Mutations in a minibinder against the ribonuclease P protein component

Target, the ribonuclease P protein component: MIRETRLRRREDFQRVLSAGRSKSDSLLILKTAPGSTESSRIGIVTSKKLGCAVVRNRVRRRLREILRKAEIKNSIDAVFIARSSAASVPFAELEASACNLMKRVGLVSS

Starting minibinder: QSLDEVIEEFKELVRRHGGSVESYSDRFLDLGFLLIPPIKSKESPDEVKVMIIDVETGEPVTVTVRKNQ

All the structures and changes in binding described here came from prediction, not from experiment.

Variant 1. Glu56Pro + Gly58Leu was predicted to be strongly deleterious relative to the starting design, which served as the parent sequence (the best design so far). The binder's loop residue Glu56 had rested against target Lys49, Arg83 and Ser84, hydrogen bonding to the latter pair, while Gly58 had made a backbone hydrogen bond to target Lys31. The variant could not be placed reliably. Proline lacks both a carboxylate and a backbone NH, and leucine adds bulk, so either could have been responsible.

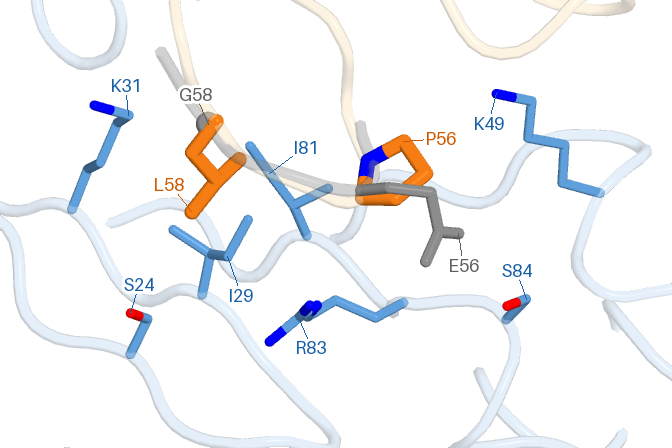
Glu56Pro + Gly58Leu laid onto the parent's pose near target Lys31, Lys49, Arg83 and Ser84, with old side chains gray, new ones orange and target residues blue. These views use one predicted model apiece and draw its polar contacts as dashes; only those that persist from model to model count as bonds in the text.

Variant 2. Pro37Ala had a large negative predicted effect. Pro37, in the binder's first strand, had lain against target Gln14, and with alanine the binding mode became uncertain. The proline ring may both fit this surface and hold the backbone in a useful shape.

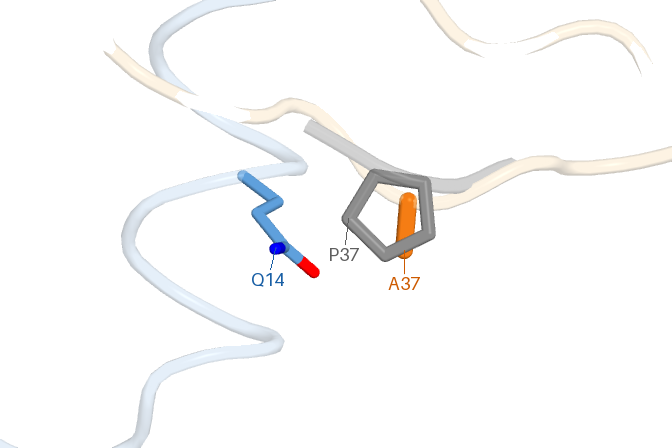
Pro37Ala beside target Gln14.

Variant 3. Asp30Ala + Leu31Phe, in the binder's second helix, was expected to give a weaker binder. Ala30 still touched target Lys48 but could not form the salt bridge that aspartate had made. Phe31, like leucine, only grazed target Lys49. The lost charge pair is the likelier cause, although it was not isolated.

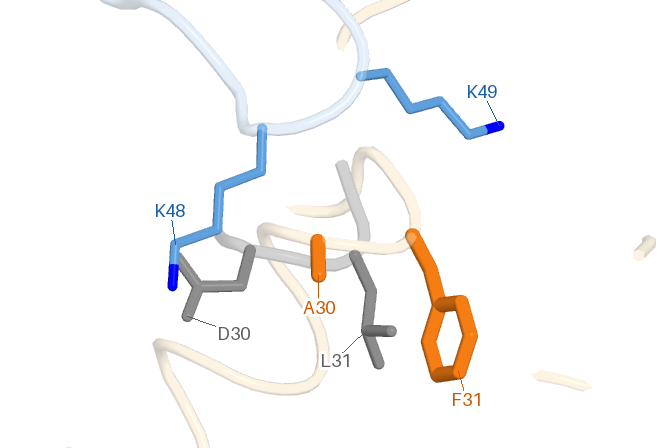
Asp30Ala + Leu31Phe with target Lys48 and Lys49.

Variant 4. Leu29Met + Gly32Ile made binding less likely, by the model. Binder Leu29 had brushed the target from Val45 to Lys48, and Gly32 had sat in a loop near target Ser47 and Lys49. No dependable complex emerged. A branched side chain may suit that loop poorly, though methionine could also have contributed.

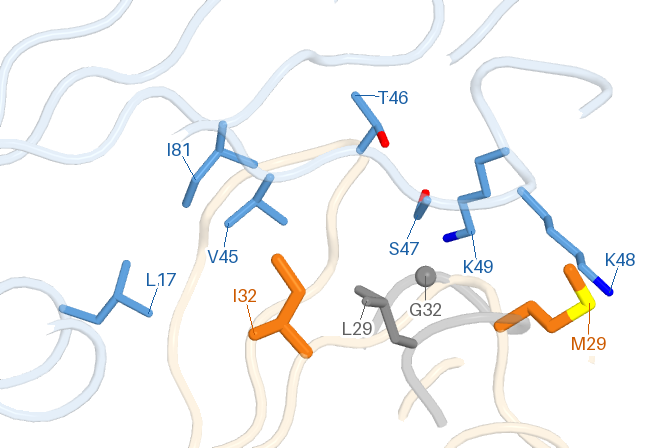
Leu29Met + Gly32Ile laid onto the parent's pose along target Val45 to Lys49.

Variant 5. With Leu34Asp, the design was expected to be a much weaker binder. Leu34, in the binder's first strand, had nestled against target Leu17 and Val45, and the variant had no well-defined position. Aspartate probably suffered because burying a charge among hydrophobic side chains strips away its water without supplying a partner.

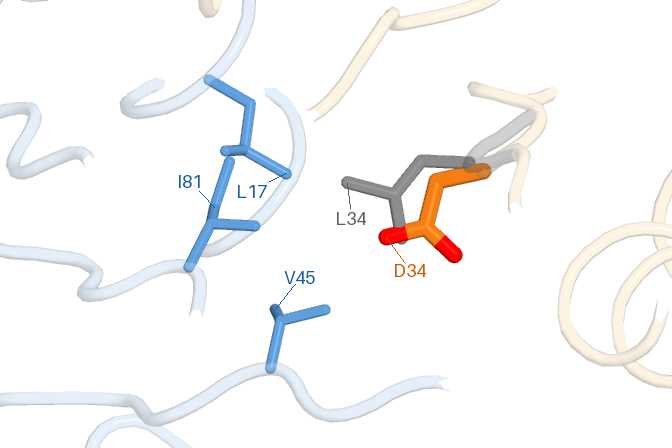
Leu34Asp laid onto the parent's pose near target Leu17, Val45 and Ile81.

Variant 6. The predicted effect of Leu29His + Ile39Thr + Val55Trp was strongly negative. In the parent, binder Val55 had met target Ile81, Ile39 had met target Gln14 and Arg15, and Leu29 had made only glancing contact. The variant's placement was unreliable. Tryptophan may have been too large for the space by Ile81, but the accompanying polar substitutions prevent a firm assignment.

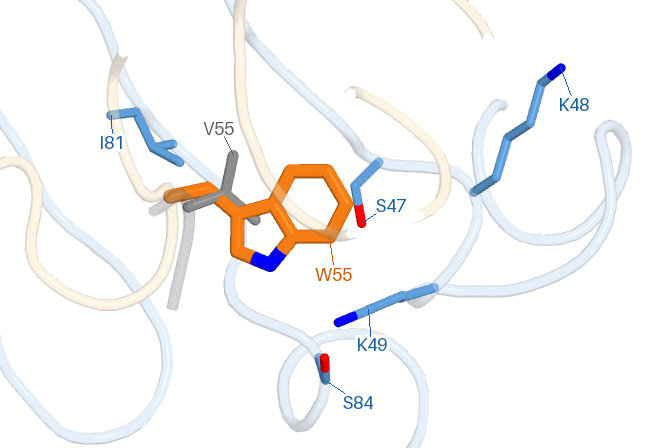
Val55Trp among target Ser47, Lys48, Lys49, Ile81 and Ser84.

Variant 7. Ile36Glu was predicted to be highly deleterious. Binder Ile36 had covered Gln14 and Leu17 on a target helix, and glutamate left the model unsure of the complex. As at binder position 34, the surface around target Leu17 appeared to need a nonpolar partner, even on a target rich in positive charge.

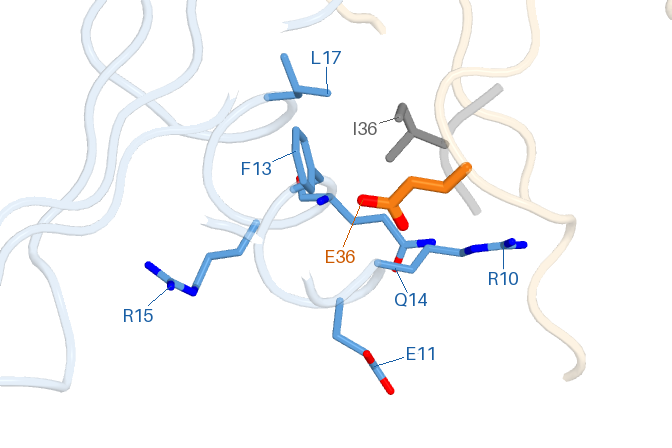
Ile36Glu laid onto the parent's pose near target Arg10, Gln14, Arg15 and Leu17.

Variant 8. Val55Thr was predicted to be beneficial, and this variant became the parent sequence. Threonine has nearly the shape of valine, with a hydroxyl in place of a methyl group. In this binder loop it preserved the contact with target Ile81 and added a hydrogen bond to target Ser47. It plausibly suited a spot where nonpolar and polar surfaces meet.

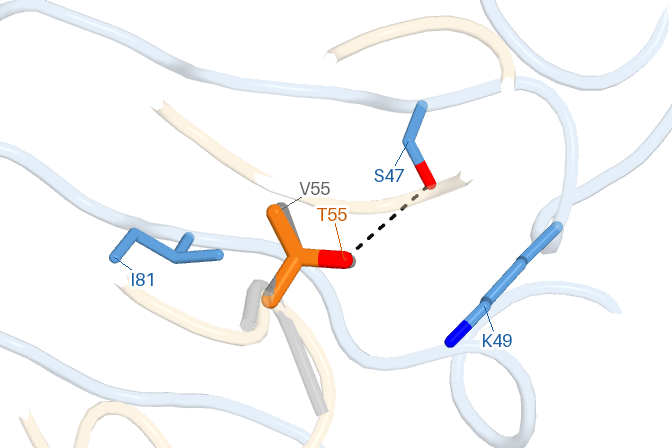
Val55Thr with target Ser47, Lys49 and Ile81.

Variant 9. Phe33Arg + Met51Tyr + Glu56Arg left the design far less likely to bind, by the model, and without a credible binding mode. Binder Phe33 had skimmed target Lys49, and Met51 had leaned on target Ser18. Arg56 replaced the hydrogen-bonding glutamate with a positive charge near target Lys49 and Arg83. Repulsion is a reasonable guess, but the mutations were not separated.

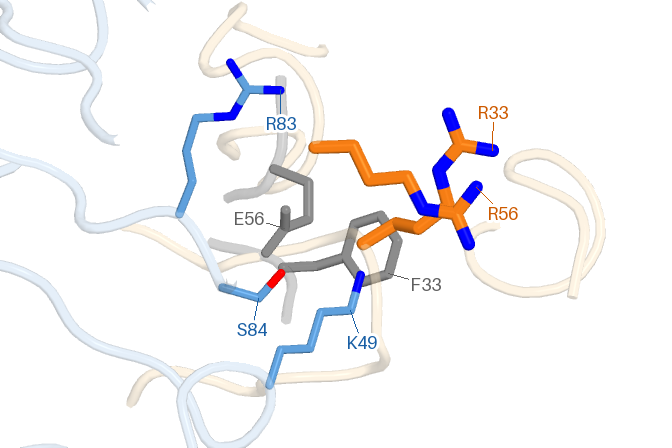
Glu56Arg + Phe33Arg laid onto the parent's pose near target Lys49, Arg83 and Ser84.

Variant 10. Ile36Val + Pro60Glu had a positive predicted effect, and both mutations were carried forward. Binder Val36 stayed nonpolar, kept its contacts with target Gln14 and Leu17, and also reached Ser18. In the binder's third strand, Glu60 formed a salt bridge with target Lys31, where proline had made no lasting contact. Binder Leu34 also picked up target Ile81, while Thr55 lost its hydrogen bond to target Ser47. Either mutation could account for the gain.

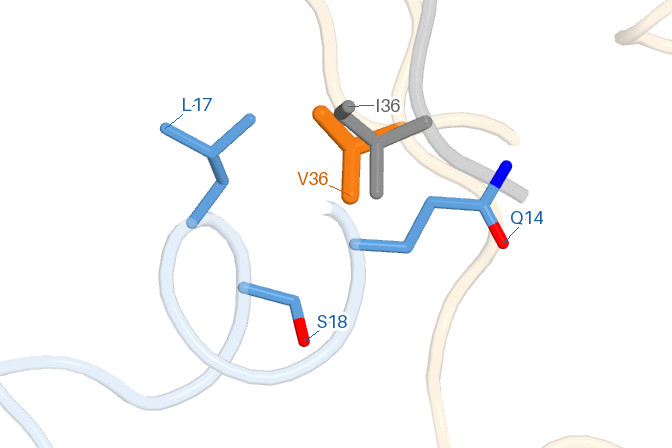
Ile36Val with target Gln14, Leu17 and Ser18.

Variant 11. Glu22Asp was predicted to be neutral and was not kept. In the binder's second helix, the shorter acid formed a salt bridge with target Arg10, which glutamate had simply rested against. Binder Pro37 gained a backbone hydrogen bond to target Ser18, while Ile39 lost touch with target Arg15. These changes may have cancelled, or the new charge pair may have been worth little in competition with water.

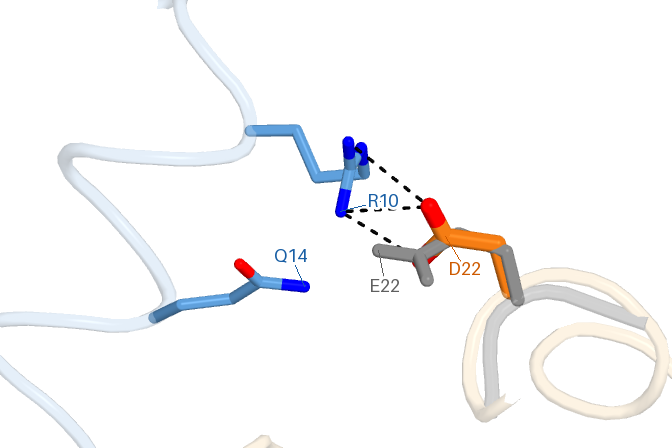
Glu22Asp with target Arg10 and Gln14.

Variant 12. Ile39Ala + Glu60Asp was expected to bind about as well as the parent, which was retained. Binder Ala39 gave up isoleucine's contacts with target Arg15 and Ser18, and the shorter Asp60 no longer paired with target Lys31. Neither interaction seemed essential, which cautions against crediting the earlier gain to the Glu60 salt bridge alone.

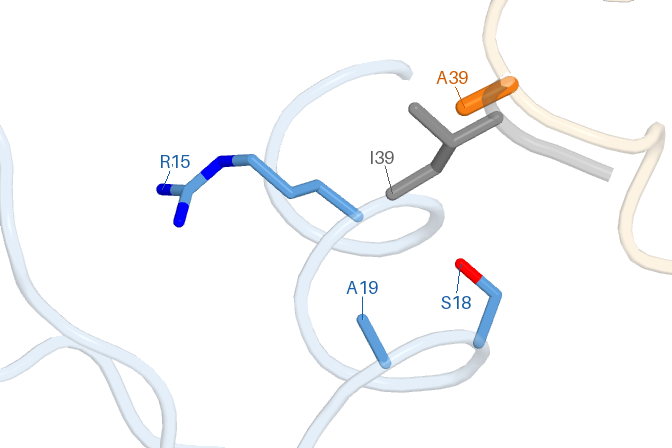
Ile39Ala near target Arg15, Ser18 and Ala19.

Variant 13. For Glu56Tyr + Thr57Val + Glu60Asp, the predicted effect was strongly negative. The model found no trustworthy arrangement of the two chains. Asp60 had just been tolerated, and binder Thr57 had only grazed target Ile29, so suspicion falls on the loss of Glu56 and its hydrogen bonds around target Ser84. Proline, arginine and tyrosine had now each appeared there in poor variants, though never alone.

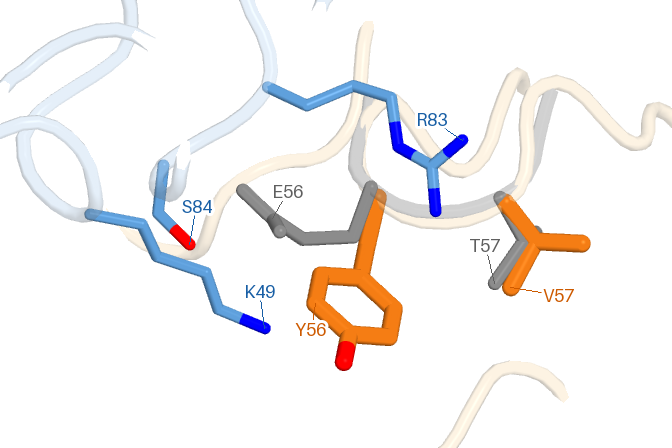
Glu56Tyr + Thr57Val laid onto the parent's pose near target Lys49, Arg83 and Ser84.

Variant 14. Gly32Val + Ile39Thr was expected to be a far weaker binder. Val32 pressed against target Val45 and Ser47, and the binder shifted. Its Asp26 gained a salt bridge to target Lys48, and Leu29 gained backbone hydrogen bonds to target Ser47 and Lys48. However, binder Glu22 and Asp30 lost their packing against target Arg10 and Lys48, respectively, and Thr39 made no lasting contact. Since position 39 had tolerated alanine, added bulk at position 32 is the likelier cause, consistent with the isoleucine in variant 4.

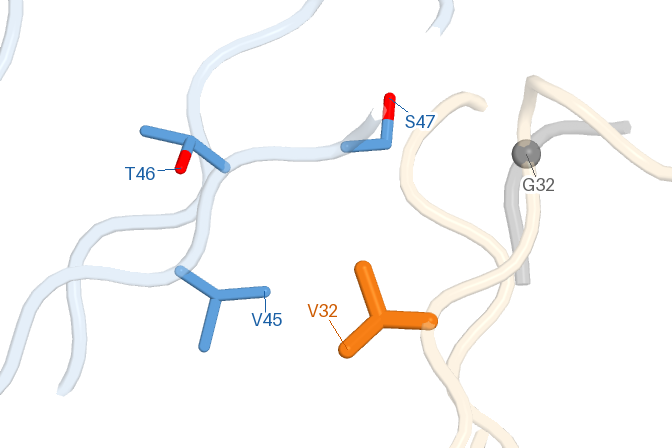
Gly32Val near target Val45, Thr46 and Ser47, with the old binder laid onto the new pose.

Variant 15. Ser20Asp + Glu22Asp had a neutral predicted effect, leaving the parent unchanged. Binder loop position 20 stayed clear of the target with either residue. Asp22 again formed a salt bridge with target Arg10, this time adding a hydrogen bond to target Gln14. Extra polar contacts here still seemed to count for little.

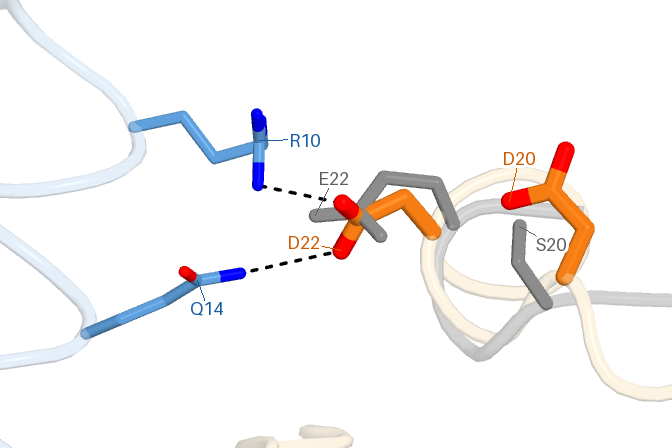
Glu22Asp + Ser20Asp near target Arg10 and Gln14.

Variant 16. Asp26Ser + Leu29Phe + Pro38Leu was more likely to bind, by the model, and became the parent sequence. Binder Leu29 had rested on target Ser47, whereas the broader phenylalanine spread across Val45, Thr46 and Ser47. Position 26 remained out of contact, and Leu38 newly brushed target Ser18. Binder Glu22, Leu34 and Ile39 lost their contacts with target Arg10, Ile81 and Arg15, respectively. Wider coverage by the aromatic ring is an attractive explanation, but Phe29 was not tested alone.

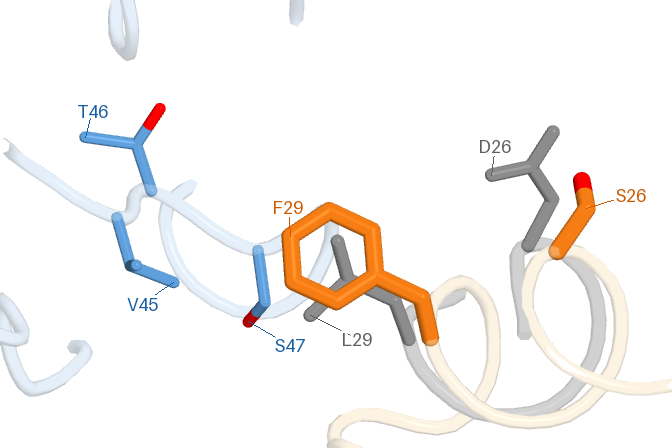
Leu29Phe + Asp26Ser near target Val45, Thr46 and Ser47.

Variant 17. Pro37Lys + Ile53Leu + Asp54Asn was predicted to be severely deleterious. Binder Lys37 still touched target Gln14, but Leu53, in the second strand, met target Lys31 instead of Leu17, and Asn54 lost a faint contact with target Ile29. Binder Phe29 and Leu34 both left target Val45, and Leu31 lost its backbone hydrogen bond to target Lys49. New contacts, from binder Phe29 to target Lys48 and from the Val36 backbone to target Gln14, apparently did not compensate. Disturbed hydrophobic packing and the loss of proline are both plausible causes.

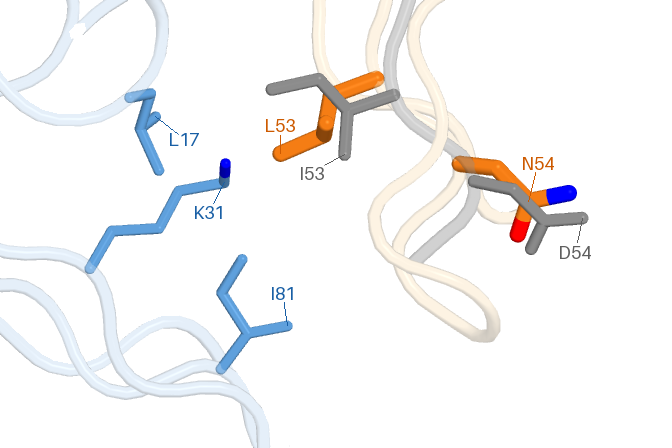
Ile53Leu + Asp54Asn with target Leu17, Lys31 and Ile81.

Variant 18. Leu31Lys + Ile39Pro + Glu47Leu was predicted to be neutral and was not adopted. The binder's new Lys31 only skimmed target Lys49, without leucine's backbone hydrogen bond, which suggests that this bond was dispensable. Binder positions 39 and 47 had no persistent target contact before or after.

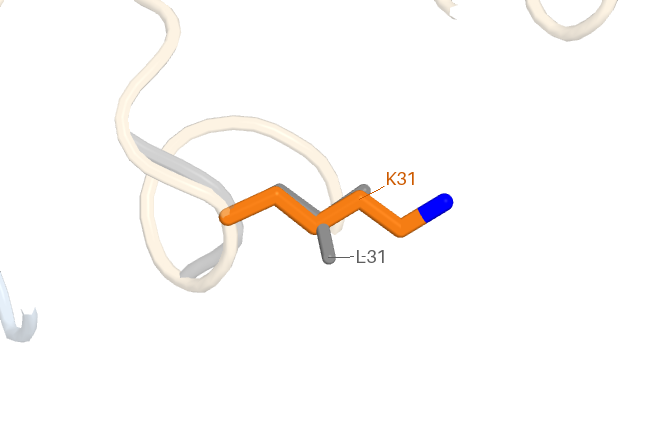
Leu31Lys on the binder, with no target residue close enough to be drawn.

Variant 19. His17Asn + Leu38Pro + Glu60Pro was much less likely to bind, by the model. Binder position 17 remained away from the target, while the restored prolines removed the light contact with target Ser18 and the salt bridge to target Lys31. Binder Leu31 also lost its hydrogen bond to target Lys49, although Asp54, Thr55 and Gly58 gained contacts with target Lys49, Ser47 and Lys31, respectively. The contacts do not explain so large a drop, since both the salt bridge and the hydrogen bond had been lost harmlessly before.

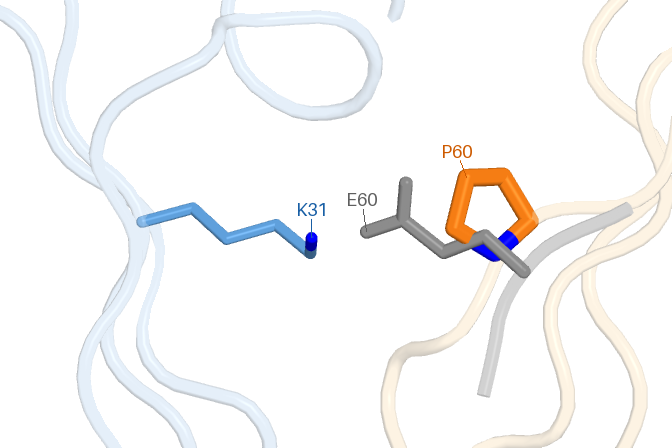
Glu60Pro beside target Lys31.

The best design overall was variant 16, carrying Asp26Ser + Leu29Phe + Ile36Val + Pro38Leu + Val55Thr + Pro60Glu. It was expected to be a much stronger binder than the starting design, and its interface was predicted with confidence.

Final minibinder: QSLDEVIEEFKELVRRHGGSVESYSSRFFDLGFLLVPLIKSKESPDEVKVMIIDTETGEEVTVTVRKNQ

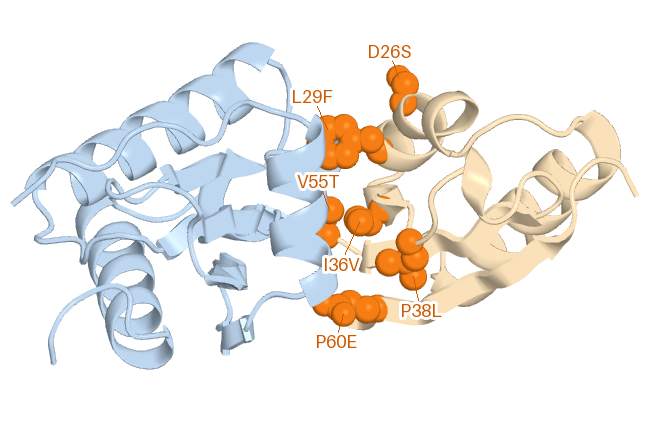
The whole final complex, with the target pale blue, the binder pale orange and side chains that differ from the start shown as orange spheres.

For this target, the predictions favor a nonpolar center, with binder Leu34, Val36 and Ile53 around target Leu17, Pro37 against target Gln14, and Met51 beside target Ser18. They favor the small, branched Thr55 by target Ile81 and, less certainly, an aromatic ring at binder position 29 over target Val45 to Ser47. Around this center they favor well-placed acids: binder Glu56 hydrogen bonding near target Arg83 and Ser84, Asp30 pairing with target Lys48, and perhaps Glu60 pairing with target Lys31. Binder positions 20, 31, 39 and 47 appeared tolerant, and either acid served at 22.

The predictions argue most directly against putting an acid at binder position 34 or 36, or alanine in place of Pro37. Combined mutations also suggest avoiding branched side chains at 32, a large residue at 55, and any replacement of Glu56.